# Mutations in a minibinder against UPF0310 protein DFP88_102714

The target is UPF0310 protein DFP88_102714 from Pseudomonadota.

Target sequence: MACWIGIASADHVRGGVAGGFAQLGHGRQDAIRALRRGDWLAYYAPREGMGTGAPVQTFTAIGRVTSDAPYHAAQAMGFHPYRVDVDYVAEARPAAIRPLLEGLDLTRGHKEHWGLLLRGPKRRITPDDMRRIAAAMGVPPGALDRAD

Starting binder sequence: GPDAEFLAVLKDPDPKKQKEMLLKIIDENKEELEKEILQGRASKALQEVLISPAGDLFDEAYAEKVGYNEKVFDNLTKIALDAVK

The two are predicted to dock like this:
């Protein structure tokens, strides 16, 4: 079981949450190839829209990967992204990253330049960090320890 | 190399144009960039891009033209963190 932050604008995440799936890096296979059934994914939105608007800097969704491997999907306008299925925690609430910076293994000690650690389409994180993010999002204790 | 082009990215205020410029620079230099990044190296001009707001656009453009390689992106992070010391 691995734990991941996926980096996507808030507007992109909403479609995936509604559809029960994740896609990263504009649908590229190599952006999500490492995600496996049982992994946890927390979406982090630096902004509301890609390259636009004020920073949001917020974890917007969290869930467990439920597909065995990425699959190729068909989307409008000839777009064929790679996806995984995700069981999103419906009761999770958005949580800003800034209050978490000193507590996260990922960001502690990098307060002035923490944004540099949230690069690329995804970032592997510790299970303890996923628990910290989940708690900030209001996810019940122990939810991450359940196999099913 | 592409140093002058990287510095030109930093001067443009439009993120869409910045990304278009980065896509071109990366496409034209991808083998050399990947080789140096895997060695933990980047030019001063690239370091300035990576530590600026355009660094996110570089990551997107690199992934679009070359793909996602965890070692490359880990090294980009290390290069950027070292550059701000």
């Amino acid at each position: 079981m691995a734990c991941w932050i996926g980096i996507a604008s808030a507007d992109h995440v909403r479609g995936g949450v509604a559809g029960g799936f994740a896609q990263l890096g504009h649908g590229r296979q190599d952006a999500i190839r490492a995600l496996r059934r049982g992994d946890w994914l927390a979406y982090y939105a630096p902004r509301e829209g890609m390259g636009t608007g004020a920073p949001v800097q917020t974890f917007t969704a969290i869930g467990r990967v439920t597909s065995d491997a990425p699959y190729h999907a068909a989307q409008a306008m000839g777009f064929h992204p790679y996806r995984v299925d995700v069981d999103y925690v419906a009761e999770a609430r958005p949580a800003a990253i800034r209050p978490l910076l000193e507590g996260l293994d990922l960001t502690r000690g990098h307060k002035e330049h923490w944004g540099l650690l949230l690069r690329g389409p995804k970032r592997r994180i510790t299970p303890d960090d996923m628990r910290r993010i989940a708690a900030a999002m209001g996810v019940p204790p122990g939810a991450l320890d359940r196999a099913d | 190399g592409p140093d002058a082009e990287f510095l030109a990215v930093l001067k443009d205020p439009d993120p869409k144009k910045q990304k278009e410029m980065l896509l071109k620079i990366i496409d034209e230099n991808k083998e050399e960039l990947e080789k140096e990044i895997l060695q933990g190296r980047a030019s001063k001009a690239l370091q300035e891009v990576l530590i600026s707001p355009a660094g996110d656009l570089f990551d997107e453009a690199y992934a679009e033209k070359v793909g996602y390689n965890e070692k490359v992106f880990d090294n980009l992070t290390k290069i950027a963190l070292d550059a701000v010391k």

All structures and outcomes are computed, not measured, with each effect drawn from a comparison of predicted interfaces.

## Variant 1: E60F and T77L

In the starting design, the first template, E60 in helix 4 grazes target H26 and M50, and T77 in helix 5 rests against target L117. The pair E60F and T77L is likely a setback for predicted binding.

F60 only brushes target H26. L77 meets target L116 and L117, but binder F73 loses its packing on target G120. That loss may outweigh the added hydrophobic contact, though neither mutation can be blamed alone.

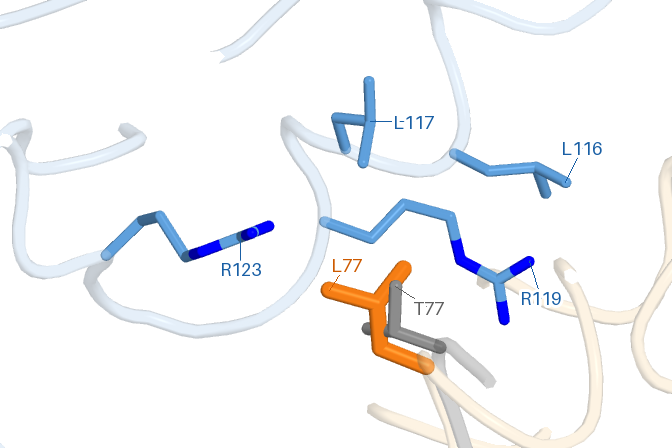
T77L beside target L116, L117, R119 and R123, with the old side chain gray, the new one orange and target residues blue. These views use one predicted model apiece and draw its polar contacts as dashes; the text goes by what most predictions agree on, which may be fewer bonds.

## Variant 2: A63L

A63 in helix 4 makes a backbone hydrogen bond to target R28. A63L leaves the design a weaker binder in the prediction.

The variant cannot be placed reliably on the target. The larger leucine may be hard to accommodate in this template.

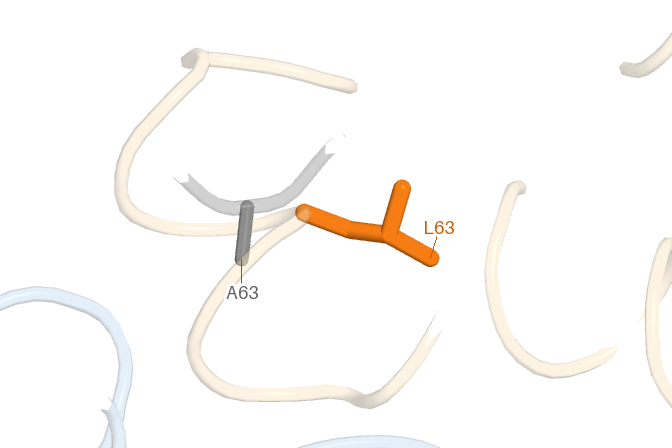
A63L overlaid on the template's pose, with no target residue near enough to draw.

## Variant 3: L50Y, G67R and E70R

L50 in helix 3 makes a backbone hydrogen bond to target R119, loop residue G67 skims target R28 and D30, and E70 in helix 5 forms a salt bridge with target R124. Following L50Y, G67R and E70R, predicted affinity decreases sharply.

No dependable binding geometry emerges. Repulsion between the new arginines and this arginine-rich surface is plausible, but the tyrosine may also contribute.

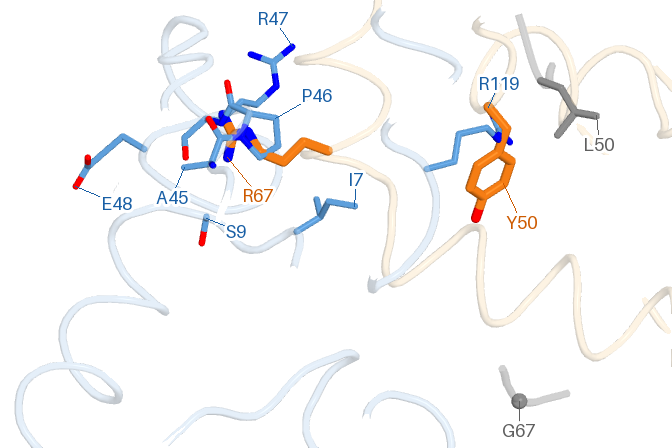
G67R and L50Y overlaid on the template's pose, with target I7, S9, A45, P46, R47, E48 and R119.

## Variant 4: K19S, V66I and A80E

K19 in helix 2 and V66 in helix 4 lightly contact target H26 and R28, respectively, while A80 in helix 5 sits against target L116. Combining K19S, V66I and A80E is predicted to be a major setback.

The modelled complex is uncertain. A charged glutamate against a hydrophobic leucine could be costly, although its effect is not isolated.

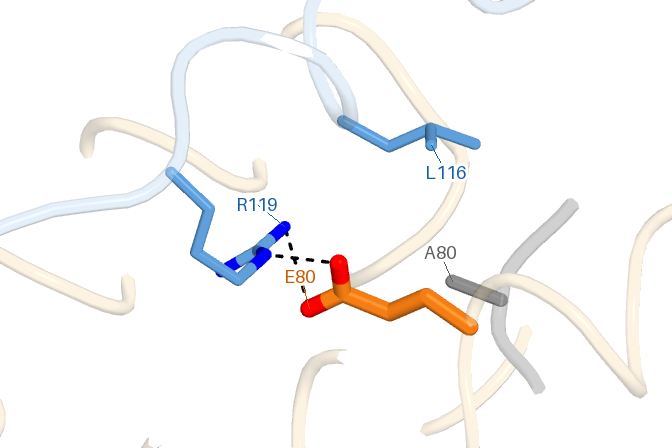
A80E with target L116 and L116's neighbor in space, R119.

## Variant 5: T77H

Binder T77 packs against target L117. T77H is expected to leave the design a weaker binder.

Its placement is too doubtful for contacts to explain the result. The histidine ring may fit poorly as this template sits on the target.

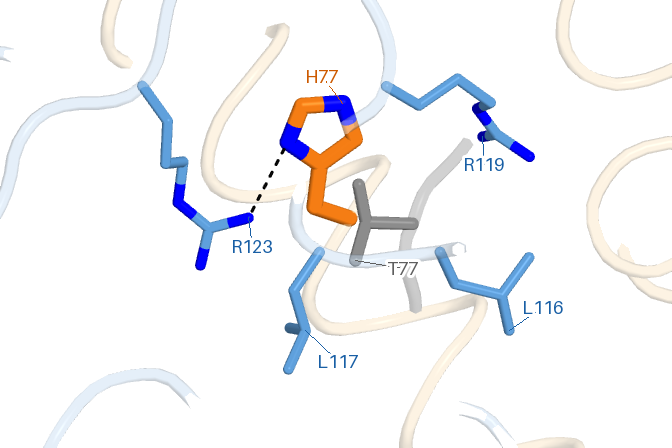
T77H with target L116, L117, R119 and R123.

## Variant 6: L50E, V66Y and E70R

Binder L50 has a backbone hydrogen bond to target R119, V66 grazes target R28, and E70 pairs with target R124. After L50E, V66Y and E70R, computed affinity falls far below the template's.

There is no trustworthy pose. Variant 3 shares E70R, which casts suspicion on replacing a salt bridge with like charges, though other mutations accompany it both times.

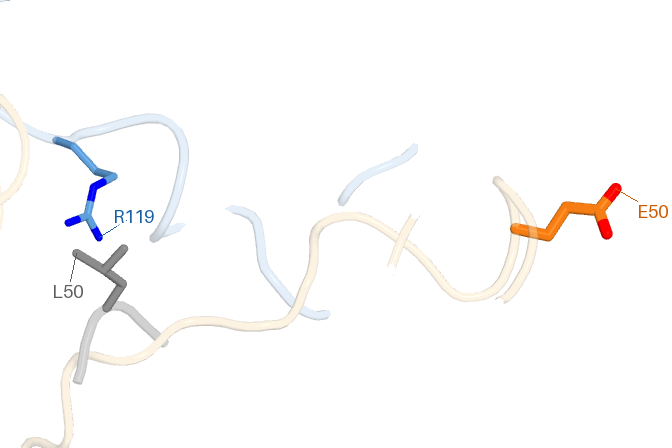
L50E overlaid on the template's pose, with target R119.

## Variant 7: E60D

Binder E60 makes only marginal contact with target H26 and M50. E60D is likely a wash for predicted binding and is not kept.

The shorter aspartate packs against target H26 and hydrogen-bonds to it, and binder E64 gains a backbone hydrogen bond to target R28. The carboxylate seems better positioned, without a clear benefit on its own.

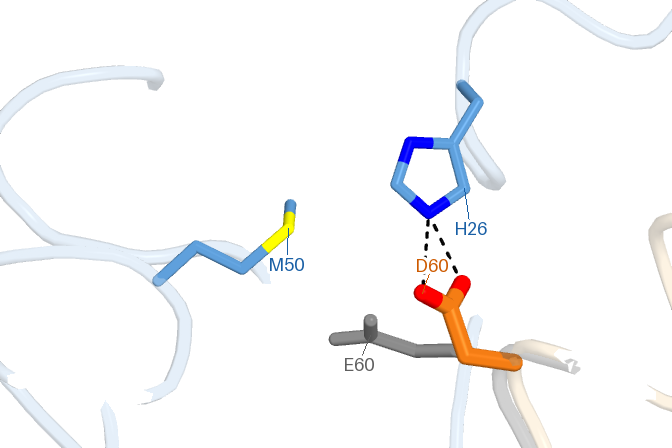
E60D with target H26 and M50.

## Variant 8: V84T

V84, at the end of helix 5, lies against target H113 and L116. V84T leaves an about equally good binder in the prediction, and the template stands.

Threonine keeps the packing on target H113 but not L116. Its valine-like shape may be enough at this peripheral position.

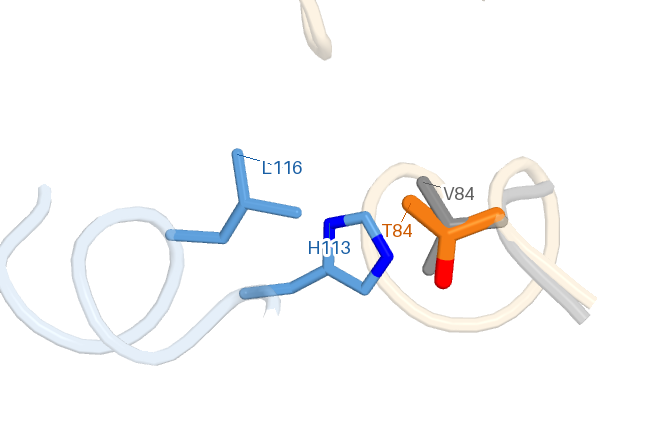
V84T with target H113 and L116.

## Variant 9: E28K

Binder E28 in helix 2 has no persistent contact with the target. Predicted affinity following E28K is maintained, and the mutation is not adopted.

The lysine also makes no lasting contact, which probably explains why this charge reversal is tolerated.

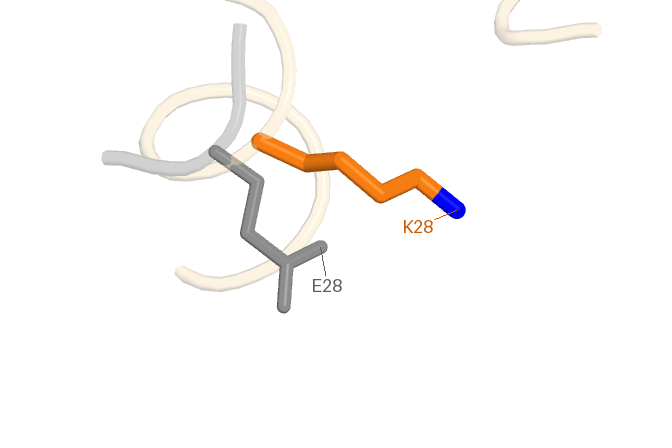
E28K, with no target residue near enough to draw.

## Variant 10: A63E, F73Y and V84L

Binder A63 has a backbone hydrogen bond to target R28. In helix 5, F73 covers target G120, and V84 meets target H113 and L116. Together, A63E, F73Y and V84L are a predicted setback.

The binding mode is unresolved. Each mutation enlarges an interface side chain, so crowding is possible at any of these sites.

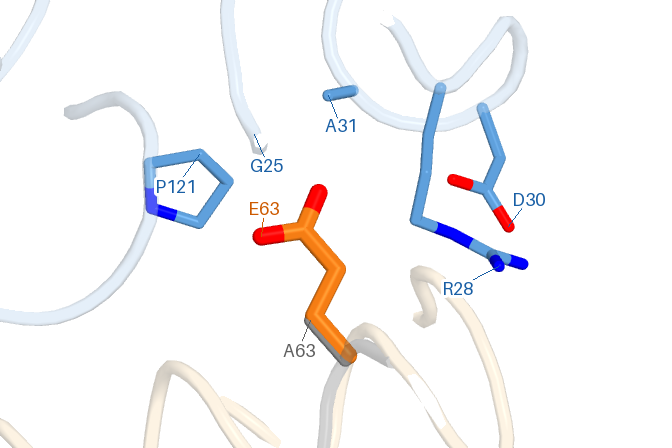
A63E overlaid on the template's pose, with target G25, R28, D30, A31 and P121.

## Variant 11: I51F

I51 in helix 3 just reaches target L116. I51F leaves the design a weaker binder, as modelled.

No reliable contacts are available to explain this. The aromatic ring may be too bulky for the space isoleucine occupies.

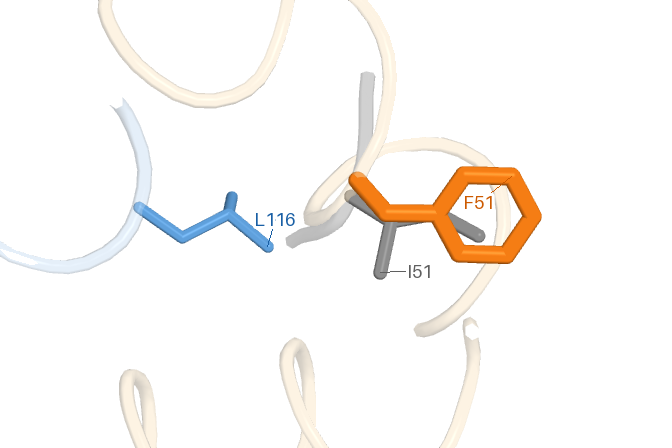
I51F with target L116.

## Variant 12: E60D and E64Q

In helix 4, E60 brushes target H26 and M50, and E64 brushes target H26 and R28. Following E60D and E64Q, predicted affinity increases, and this variant becomes the template.

D60 makes backbone and side-chain hydrogen bonds with target H26, Q64 packs against the same histidine, and binder V66 gains a backbone hydrogen bond to target R28. Since E60D alone is neutral, the uncharged glutamine appears to make the difference, by itself or together with the aspartate.

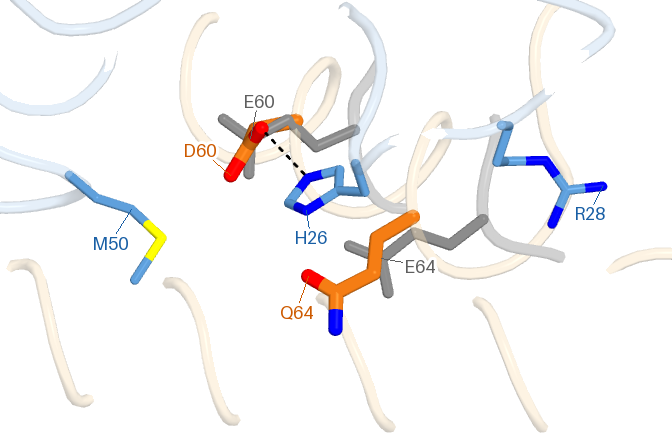
E60D and E64Q with target H26, R28 and M50.

## Variant 13: T77H

In the new template, T77 still rests on target L117. T77H is likely a large setback for modelled binding.

H77 keeps that packing and hydrogen-bonds to the backbone of target L116, while binder D56 gains packing and a salt bridge with target R119. These added contacts do not explain the decline.

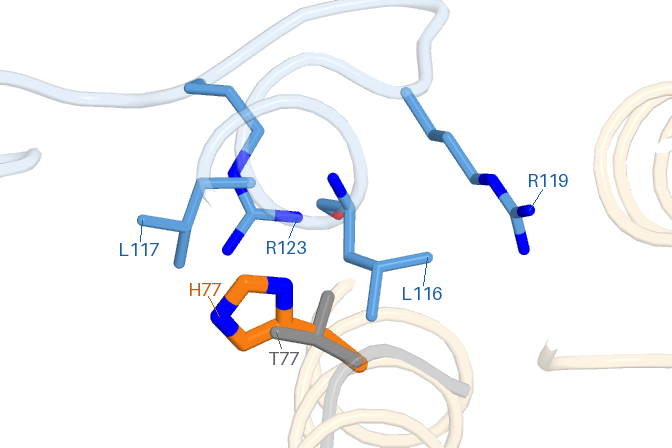
T77H with target L116, L117, R119 and R123.

## Variant 14: A63L

Binder A63 now sits in loose contact with target G25, H26, R28 and P121. A63L leaves the design a much stronger predicted binder and is carried forward.

Leucine packs against all of these residues, apparently filling space that alanine leaves open. Target R119 gains a backbone hydrogen bond with binder S52 and packing with binder D56, and its salt bridge shifts from binder D59 to D56. Binder V66 loses its bond to target R28. The contrast with variant 2 suggests that D60 and Q64 seat helix 4 so that leucine fits.

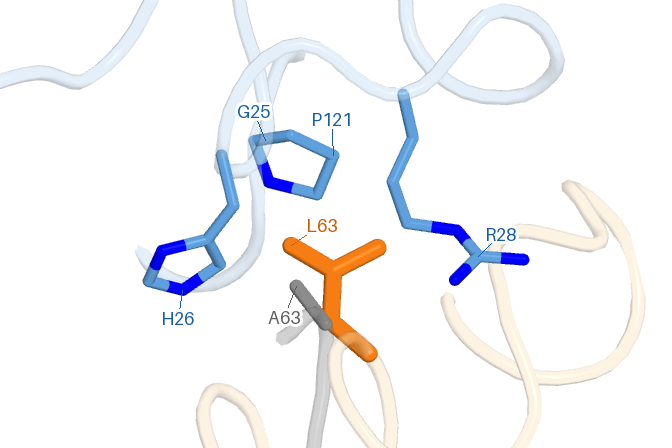
A63L with target G25, H26, R28 and P121.

## Variant 15: Y68W, D74K and T77V

Binder loop residue Y68 nestles against target D30, A31, P121 and K122, with a backbone hydrogen bond to D30. In helix 5, D74 forms a salt bridge and T77 a hydrogen bond with target R123. Following Y68W, D74K and T77V, predicted affinity decreases steeply.

The variant has no well-defined pose. Lysine could repel target R123, valine lacks threonine's hydrogen-bonding hydroxyl, and tryptophan may overfill the tyrosine's site, but these effects cannot be separated.

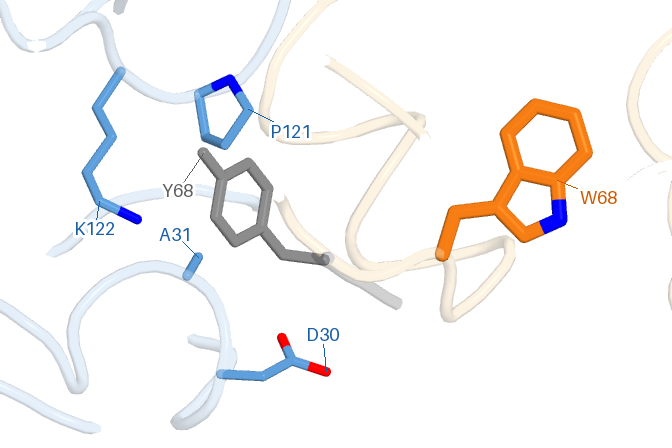
Y68W overlaid on the template's pose, with target D30, A31, P121 and K122.

## Variant 16: D59M, Q64E and T77H

In helix 4, D59 lies against target R119 and Q64 against target H26, while T77 in helix 5 hydrogen-bonds to target R123. The combination of D59M, Q64E and T77H is likely an improvement in predicted binding and becomes the template.

M59 keeps the packing on target R119, and the restored E64 only grazes target R28. H77 packs against target L117 and R123 and hydrogen-bonds to R123 and the R119 backbone. Binder L81 gains contact with target L117. The salt bridges of binder D56 and D74 are lost, as is the packing of A80 on target L116.

Histidine is unfavorable in variants 5 and 13, so its fit here may depend on L63 or the accompanying mutations. No single mutation can be credited.

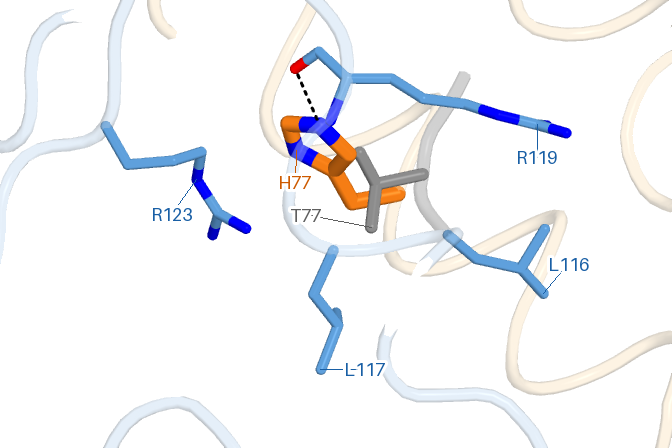
T77H with target L116, L117, R119 and R123.

## Variant 17: Q39E

Q39 in helix 2 makes no consistent target contact. Q39E is predicted to leave an equally good binder and is not retained.

The glutamate likewise finds no partner, suggesting that negative charge away from the target's arginines adds little.

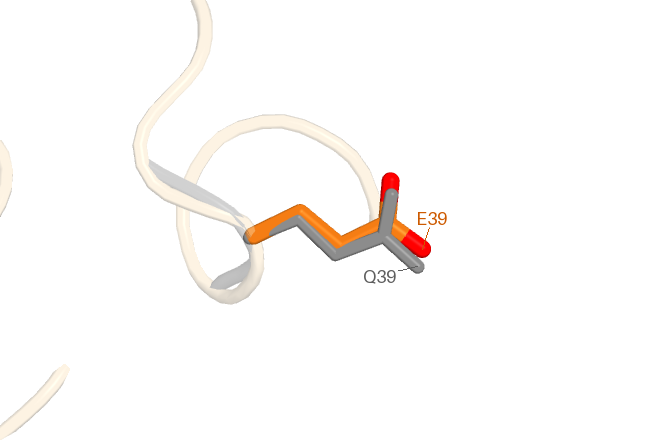
Q39E, with no target residue near enough to draw.

## Variant 18: L50F, L63F and K85E

Binder L50 makes its backbone hydrogen bond to target R119, L63 packs against target G25, R28 and P121, and the terminal K85 has no stable contact. Following L50F, L63F and K85E, computed affinity decreases greatly relative to the template.

F50 preserves the backbone bond, and E85 skims target H110. F63 retains target G25 and R28 but trades P121 for A31. Binder Y68 loses target A31, and binder D60 loses its hydrogen bond to target H26. The ring at position 63 may displace its neighbors, although it is not tested alone.

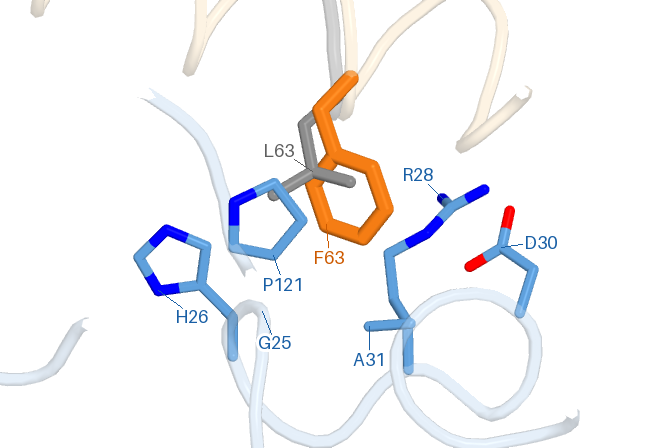
L63F with target G25, H26, R28, D30, A31 and P121.

## Final design: D59M, E60D, A63L and T77H

Variant 16 is the best design overall. Its interface is modelled with confidence, and its predicted binding is far better than that of the starting design.

Final sequence: GPDAEFLAVLKDPDPKKQKEMLLKIIDENKEELEKEILQGRASKALQEVLISPAGDLFMDAYLEKVGYNEKVFDNLHKIALDAVK

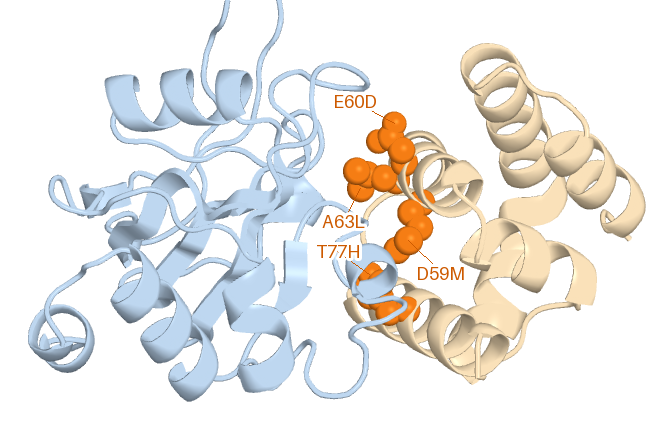
The final complex, with the target pale blue, the binder pale orange and the side chains that differ from the start as orange spheres.

## What the target wants from a binder

On binder helix 4, the predictions favor a short hydrogen-bonding aspartate at position 60 facing target H26, and a leucine at 63 against target G25, R28 and P121. Target R119 is held by backbone hydrogen bonds with binder L50 and S52 and by packing from D56 and M59, with no salt bridge required.

The favored design also keeps aromatic side chains at 68 and 73 around target P121, and an acid at 70 opposite target R124. Binder H77 combines packing with hydrogen bonding near target L117, R119 and R123. Hydrophobic L81 covers target H110 and L117, and V84 covers target H113 and L116, with threonine tolerated at 84.

The predictions disfavor phenylalanine at 51. On the evidence of combined mutations only, they also disfavor positive charge at 67, 70 and 74, glutamate at 80, and larger aromatic side chains at 63, 68 and 73. Context matters as well: L63 and H77 each weaken predicted binding in the starting design, and appear in favored designs only alongside other changes in helix 4.